Editing an antibody Fv against a Thermosipho DUF370 domain-containing protein

Target sequence: MREVVKISNNLFIPRNRIIAILPVSSTVARKLRGMNKVGGKIVNMTFGGESKTILIMDSGHVFVLSKTLEEVDEALWS

Starting Fv: VH: QVQLVQSGAEVKKPGASVKVSCKAFGYTSKHYIEHWVRQAPGQGLEWVGWIIPEDGDTRYAQKFQGRVTMTRDTSISTAYMELSRLRSDDTAVYYCARGRRFPASGEASWGQGTMVTVSS VL: DIQMTQSPSSVSASVGDRVTIACQASQYIEFLVNWYQQRPGKAPQLLIYAAASLASGVPSRFSGSGSGTDFTLTINSLQPEDFATYYCQQLLFFPWTFGGGTKLEIK

The site centres on the target's hydrophobic strand, Ile19 to Leu22. The heavy chain also meets target Trp77, Arg15 and Asp58, while the light chain reaches target Lys31, Met35, Ile56 and Gly60. Numbering is sequential along each chain.

Every structure and effect described here is computed, not measured. Each candidate is made from the parent, the best design so far, and its edits carry forward only if it improves on that parent.

1. Could you tell me whether heavy-chain p.Asp55Asn/p.Arg101Gly with light-chain p.Leu92Tyr improves affinity? Prediction: no, affinity drops sharply. In the parent, heavy-chain Asp55 forms a salt bridge with target Arg15, and light-chain Leu92 grazes target Ile56 and Gly60. The candidate cannot be placed reliably, so contacts cannot explain the loss.

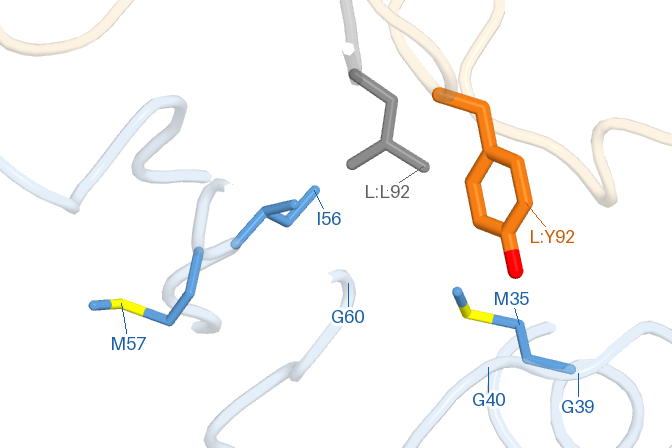
Light-chain p.Leu92Tyr near target Ile56 and Gly60, with the old side chain gray, the new orange and target residues blue. These views use one predicted model apiece and draw its polar contacts as dashes; the text follows the consensus of the predictions, so the two can differ.

2. True or false: heavy-chain p.Glu54Asp/p.Arg101Lys/p.Phe102Lys favors binding. Prediction: false; it strongly disfavors binding. No dependable complex emerges. Heavy-chain Phe102 rests against target Ile19 in the parent, and a charged lysine may suit that greasy surface poorly.

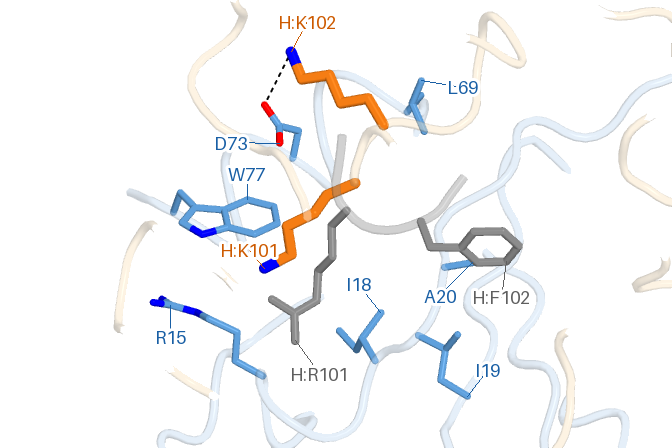
Heavy-chain p.Arg101Lys/p.Phe102Lys with target Ile19, Asp73 and Trp77.

3. True or false: heavy-chain p.Glu54Lys/p.Arg101Gly with light-chain p.Glu30Ile outperforms the parent. Prediction: false, the two roughly tie. Heavy-chain Lys54 adds a hydrogen bond to the target's Trp77 backbone, while light-chain Ile30 sits more loosely than glutamate against target Met35 and Gly60. These changes may cancel.

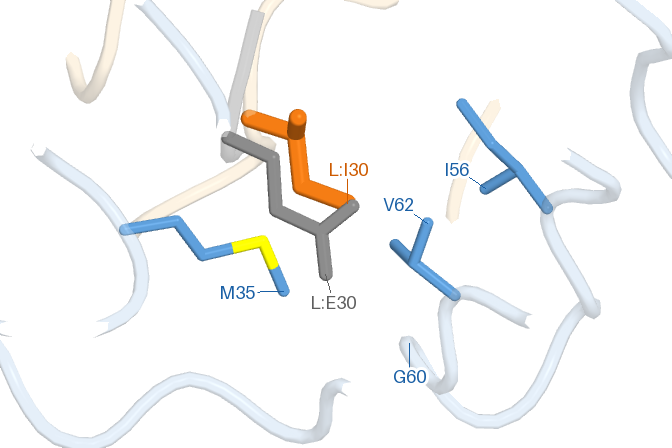
Light-chain p.Glu30Ile with target Met35 and Gly60.

4. How would you rate heavy-chain p.His31Arg/p.Glu54Lys/p.Phe102Tyr for binding? Prediction: beneficial, most likely. Heavy-chain Arg31 keeps histidine's contact with target Trp77 and adds salt bridges to target Asp73 and Glu74. Heavy-chain Tyr102 keeps target Ile19, extends to Ile18, Leu76 and Trp77, and hydrogen-bonds to the Arg15 backbone. Complementary charge and a ring bearing a hydroxyl may both help. This candidate becomes the parent.

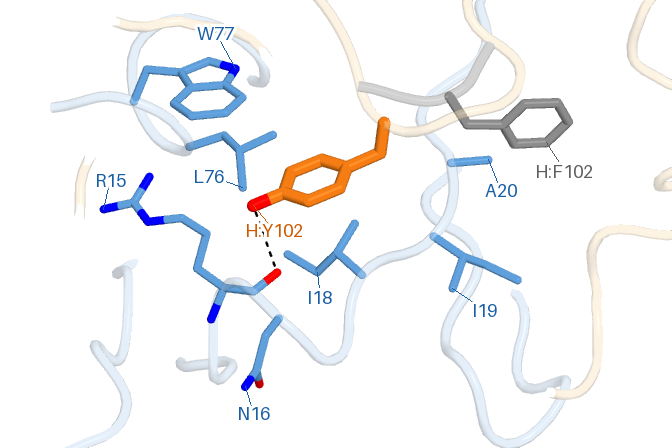
Heavy-chain p.Phe102Tyr with target Arg15, Ile19 and Trp77.

5. Does heavy-chain p.Tyr32Leu/p.Asp57Tyr/p.Arg101Phe improve affinity? Prediction: no, affinity falls steeply. The parent's heavy-chain Arg101 lies against target Ile21 and Leu69 and pairs with Asp73. Phenylalanine cannot form that salt bridge, but the candidate's placement is too uncertain to establish a cause.

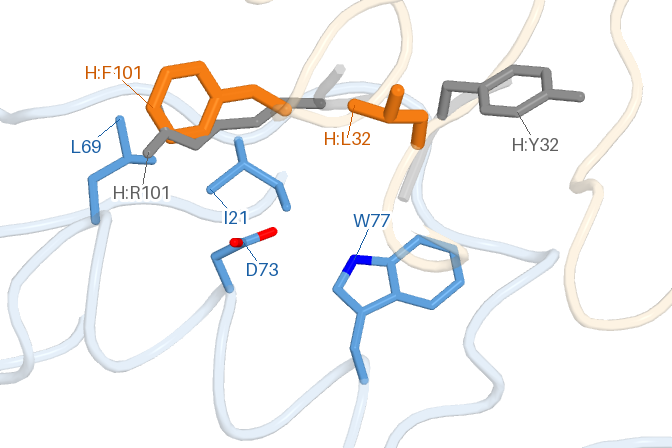
Heavy-chain p.Tyr32Leu/p.Arg101Phe with target Ile21, Asp73 and Trp77.

6. True or false: heavy-chain p.Asp55Asn/p.Arg101Gly with light-chain p.Ser53Ile favors binding. Prediction: true, strongly. Heavy-chain Asn55 gives up the salt bridge to target Arg15 but hydrogen-bonds to target Glu3, plausibly relieving repulsion between two acids. Heavy-chain Gly101 sheds arginine's packing and salt bridge, and light-chain Ile53 newly brushes target Thr27 and Val28. Candidate 1 shares both heavy-chain edits, so the parent or the accompanying light-chain edit evidently matters. This candidate becomes the parent.

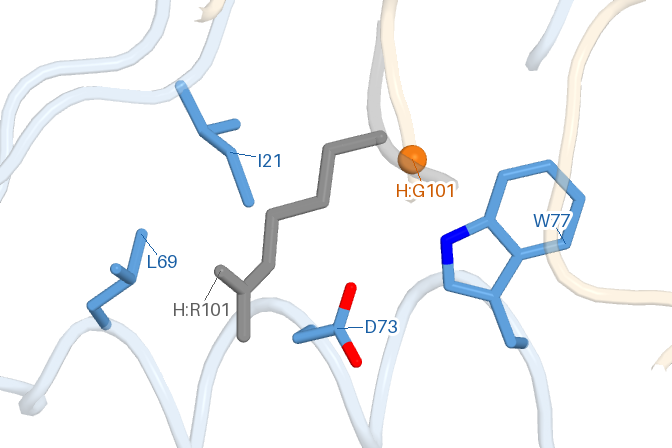
Heavy-chain p.Arg101Gly with target Ile21, Leu69 and Asp73.

7. True or false: heavy-chain p.Tyr32Ser/p.Ala104Ile with light-chain p.Leu92Tyr outperforms the parent. Prediction: false, it underperforms badly. Light-chain Tyr92 meets target Gly60 as leucine does, but light-chain Glu30 and Leu32 lose their packing against target Gly60 and Ile19, respectively. The larger ring may unsettle its neighbours.

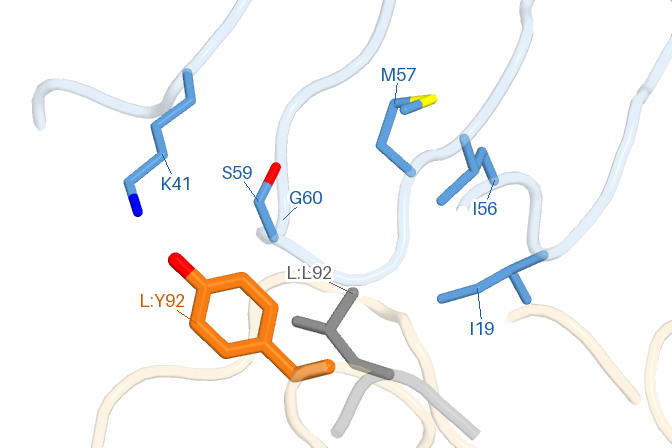
Light-chain p.Leu92Tyr with target Ile19 and Gly60.

8. How would you rate heavy-chain p.Arg31Met/p.Tyr102Phe with light-chain p.Phe31Met? Prediction: very harmful, most likely. Uncharged heavy-chain Met31 forfeits the salt bridges to target Asp73 and Glu74. Heavy-chain Phe102 loses target Arg15, Leu76 and Trp77, though it gains a backbone bond to Ile21, and light-chain Met31 loses target Met35 and Ile56. Any of these losses could contribute.

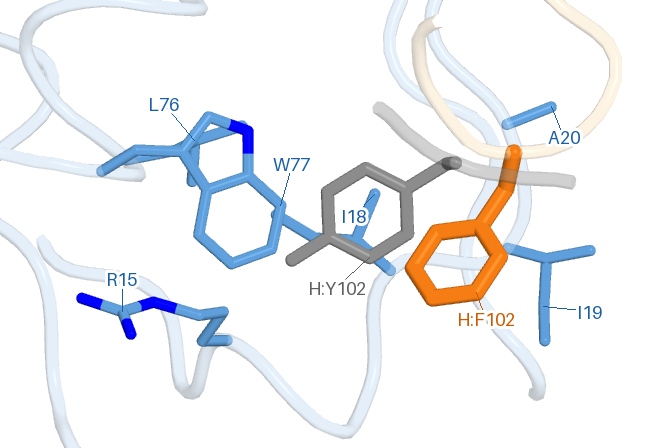
Heavy-chain p.Tyr102Phe with target Arg15, Leu76 and Trp77.

9. Can you say whether heavy-chain p.Ser105Pro with light-chain p.Ala52Gly/p.Phe94Leu improves affinity? Prediction: no, affinity drops. Heavy-chain Ser105 hydrogen-bonds to the target's Ile21 backbone, whereas proline has no donor to offer. Light-chain Leu94 loses phenylalanine's contact with target Ile19 and Asp58. New salt bridges elsewhere apparently fail to compensate.

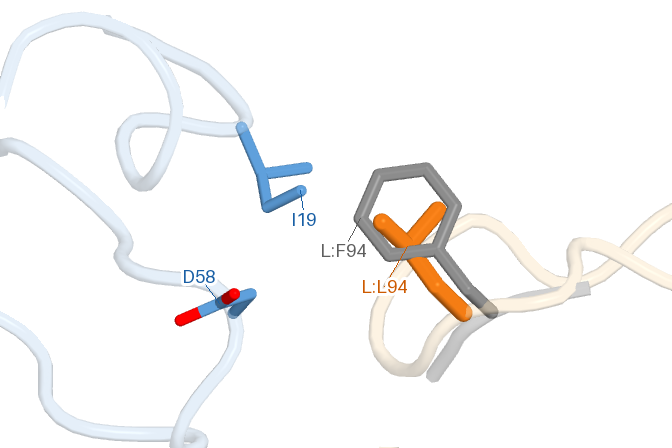
Light-chain p.Phe94Leu with target Ile19 and Asp58.

10. True or false: heavy-chain p.Trp50Tyr/p.Lys54Tyr with light-chain p.Tyr28Phe favors binding. Prediction: false; it disfavors binding. Heavy-chain Tyr54 keeps target Arg15 and Trp77 while removing a like-charge pairing. However, heavy-chain Tyr50 loses target Asn16 and light-chain Phe28 loses target Val38, which may outweigh that relief.

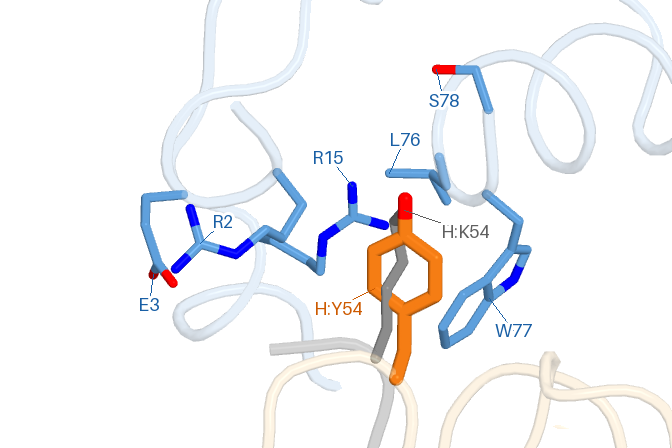
Heavy-chain p.Lys54Tyr with target Arg15 and Trp77.

11. True or false: heavy-chain p.Asn55Thr with light-chain p.Leu32Tyr/p.Leu92Asp outperforms the parent. Prediction: false, it falls far short. The parent's light-chain Leu32 covers target Ile19 and Ile56, and its Leu92 meets target Gly60. Added bulk or charge may disrupt this nonpolar patch, though the candidate has no trustworthy placement to confirm it.

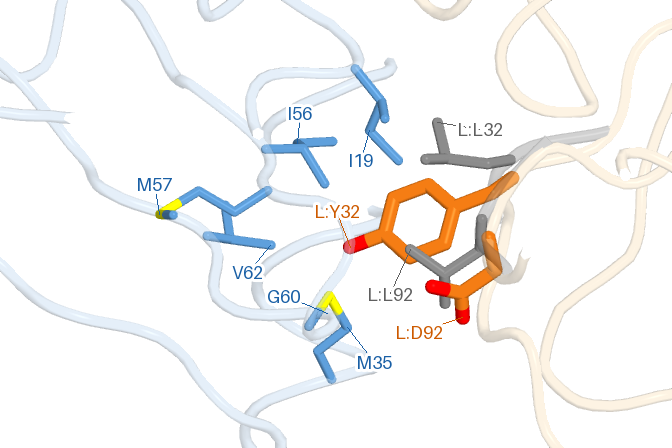
Light-chain p.Leu32Tyr/p.Leu92Asp laid onto the parent's pose, with target Ile19, Ile56 and Gly60.

12. How would you rate heavy-chain p.Ile52Ala with light-chain p.Glu30Leu/p.Leu91Phe? Prediction: very harmful, most likely. Heavy-chain Ala52 seems too short to reach target Arg15 and Asn16 as isoleucine does, and heavy-chain Asn55 loses its bond to target Glu3. Light-chain Leu30 keeps target Met35 but releases Gly60.

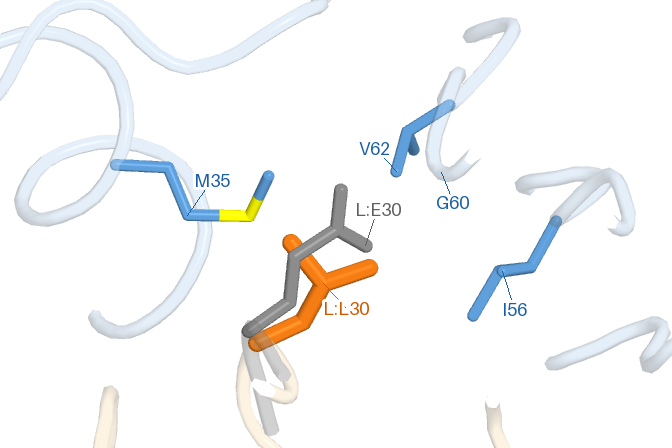
Light-chain p.Glu30Leu with target Met35 and Gly60.

13. Does heavy-chain p.Lys30Phe/p.Gly101Val with light-chain p.Leu92Tyr improve affinity? Prediction: no, affinity drops sharply. Heavy-chain Val101 gains target Ile18 and Ile21, but heavy-chain Tyr102 leaves target Leu76 and Trp77, suggesting a shifted loop. Light-chain Tyr92 only skims target Gly60, where leucine sits snugly.

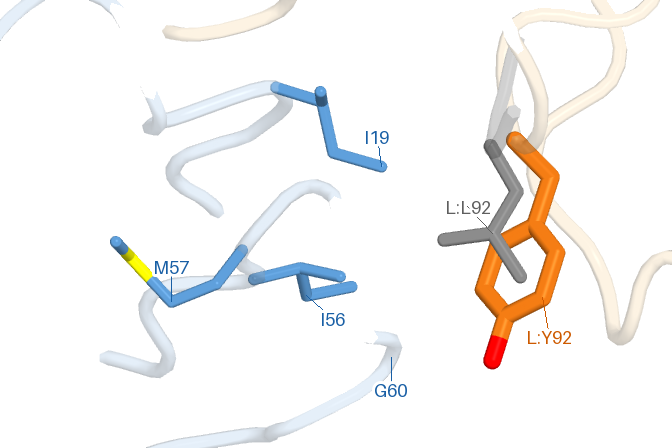
Light-chain p.Leu92Tyr with target Ile19, Ile56 and Gly60.

14. True or false: heavy-chain p.Arg59Gln/p.Gly101Phe with light-chain p.Glu30Thr favors binding. Prediction: false; it disfavors binding. Neutral heavy-chain Gln59 loses the salt bridge to target Asp58 and the bond to the target's Asn16 backbone, while light-chain Thr30 loses target Met35. Heavy-chain Phe101 gains target Ile18, apparently too little in exchange.

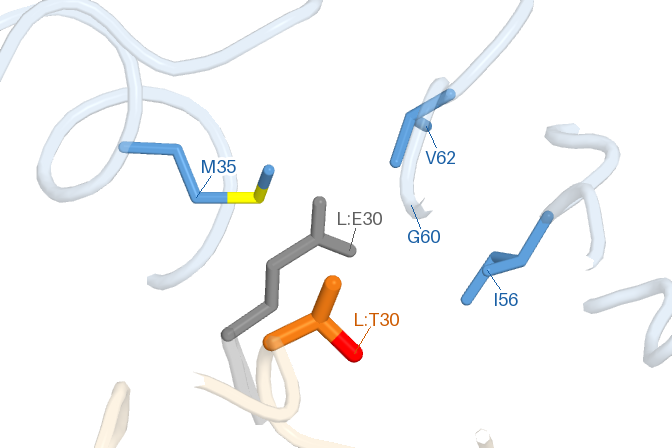
Light-chain p.Glu30Thr with target Met35 and Gly60.

15. True or false: heavy-chain p.Lys54Arg/p.Tyr102Trp with light-chain p.Ala51Tyr outperforms the parent. Prediction: false, it underperforms by a wide margin. Heavy-chain Trp102 loses target Ile19 and bonds to the backbone of target Ile18 instead of Arg15. The bigger ring may fit poorly, but both other edits add contacts, leaving the cause uncertain.

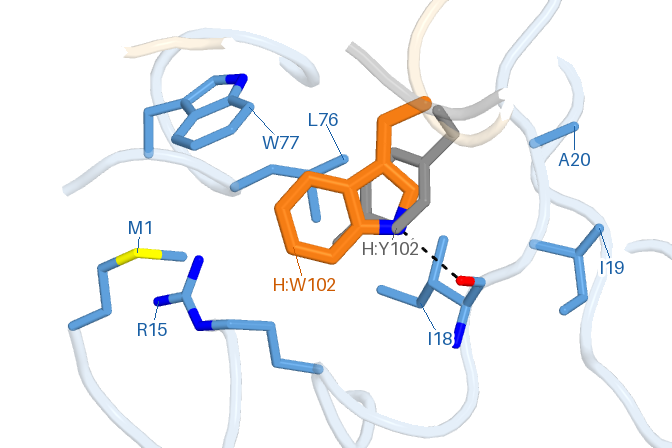
Heavy-chain p.Tyr102Trp with target Arg15, Ile18 and Ile19.

16. How would you rate light-chain p.Glu30Leu/p.Ala52Gly/p.Leu92Lys? Prediction: very harmful, most likely. Light-chain positions 30 and 92 both lose close packing against target Gly60, and light-chain Phe31 loses target Met35. Glycine exposes its backbone, which leucine at 92 may cover better than a flexible, charged lysine.

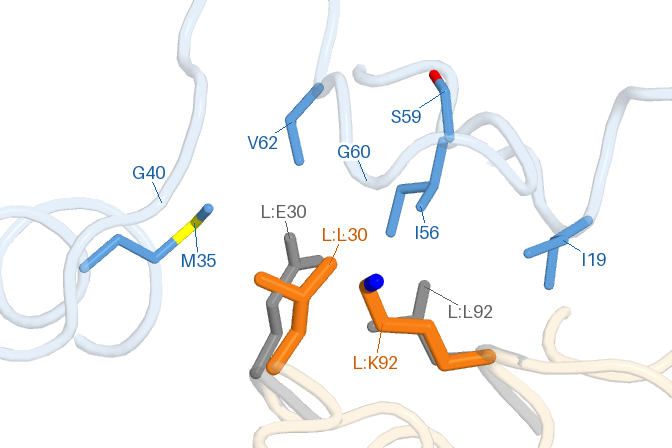
Light-chain p.Glu30Leu/p.Leu92Lys with target Met35 and Gly60.

17. Could you tell me whether heavy-chain p.Asp57Leu/p.Tyr102Trp with light-chain p.Phe31Tyr improves affinity? Prediction: no, affinity falls steeply. Heavy-chain Trp102 again loses target Ile19 and the Arg15 backbone bond. Light-chain Tyr31 trades target Met35 and Ile56 for Leu22, perhaps weakening the hydrophobic fit, although heavy-chain Leu57 gains packing against target Glu3 and Asn16.

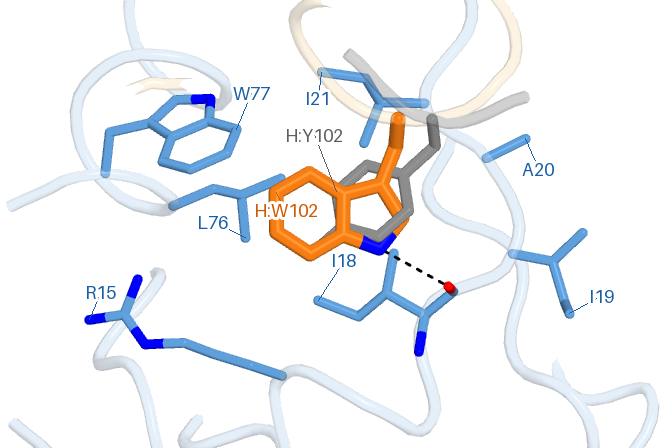
Heavy-chain p.Tyr102Trp with target Ile18, Ile19 and Trp77.

18. True or false: heavy-chain p.Trp50Tyr/p.Tyr102Gln with light-chain p.Ala52His favors binding. Prediction: false; binding is about unchanged. Heavy-chain Gln102 exchanges tyrosine's contacts for target Ala20 and Ile21, and heavy-chain Tyr50 loosens on target Asn16. Light-chain His52 settles against target Thr27 and Lys31, while heavy-chain Ile33 and Pro103 take up target Trp77 and Ile19, possibly compensating.

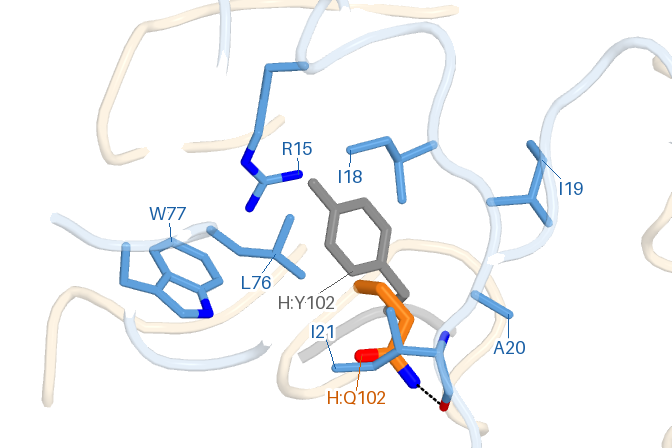
Heavy-chain p.Tyr102Gln with target Ala20 and Ile21.

The best design is candidate 6, predicted to bind far better than the start. It carries heavy-chain p.His31Arg/p.Glu54Lys/p.Asp55Asn/p.Arg101Gly/p.Phe102Tyr and light-chain p.Ser53Ile.

Final Fv: VH: QVQLVQSGAEVKKPGASVKVSCKAFGYTSKRYIEHWVRQAPGQGLEWVGWIIPKNGDTRYAQKFQGRVTMTRDTSISTAYMELSRLRSDDTAVYYCARGRGYPASGEASWGQGTMVTVSS VL: DIQMTQSPSSVSASVGDRVTIACQASQYIEFLVNWYQQRPGKAPQLLIYAAAILASGVPSRFSGSGSGTDFTLTINSLQPEDFATYYCQQLLFFPWTFGGGTKLEIK

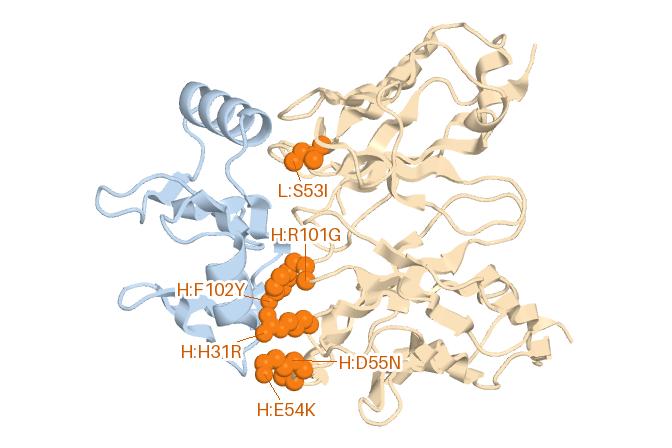
The final complex, target pale blue and binder pale orange, with side chains that differ from the start as orange spheres.

What does this target want? No edit is tried alone, so each preference is an inference. On the heavy chain, the predictions favor arginine at 31 facing target Asp73 and Glu74, arginine at 59 facing target Asp58, and neutral asparagine at 55 beside target Glu3. They also favor heavy-chain Ile52 and Lys54 for packing near target Arg15, a small Gly101, and Ser105 for hydrogen bonding. Heavy-chain Tyr102 combines hydrophobic packing with a bond to the target backbone, though glutamine ties in a candidate where other residues cover target Ile19 and Trp77.

On the light chain, the predictions favor nonpolar Phe31, Leu32, Leu92, Phe94 and Trp96 across target Ile19, Met35, Ile56 and Gly60, with light-chain Glu30 packing alongside. They argue against combinations that put tyrosine or a charge at light-chain 92, tryptophan or lysine at heavy-chain 102, or valine or phenylalanine at heavy-chain 101.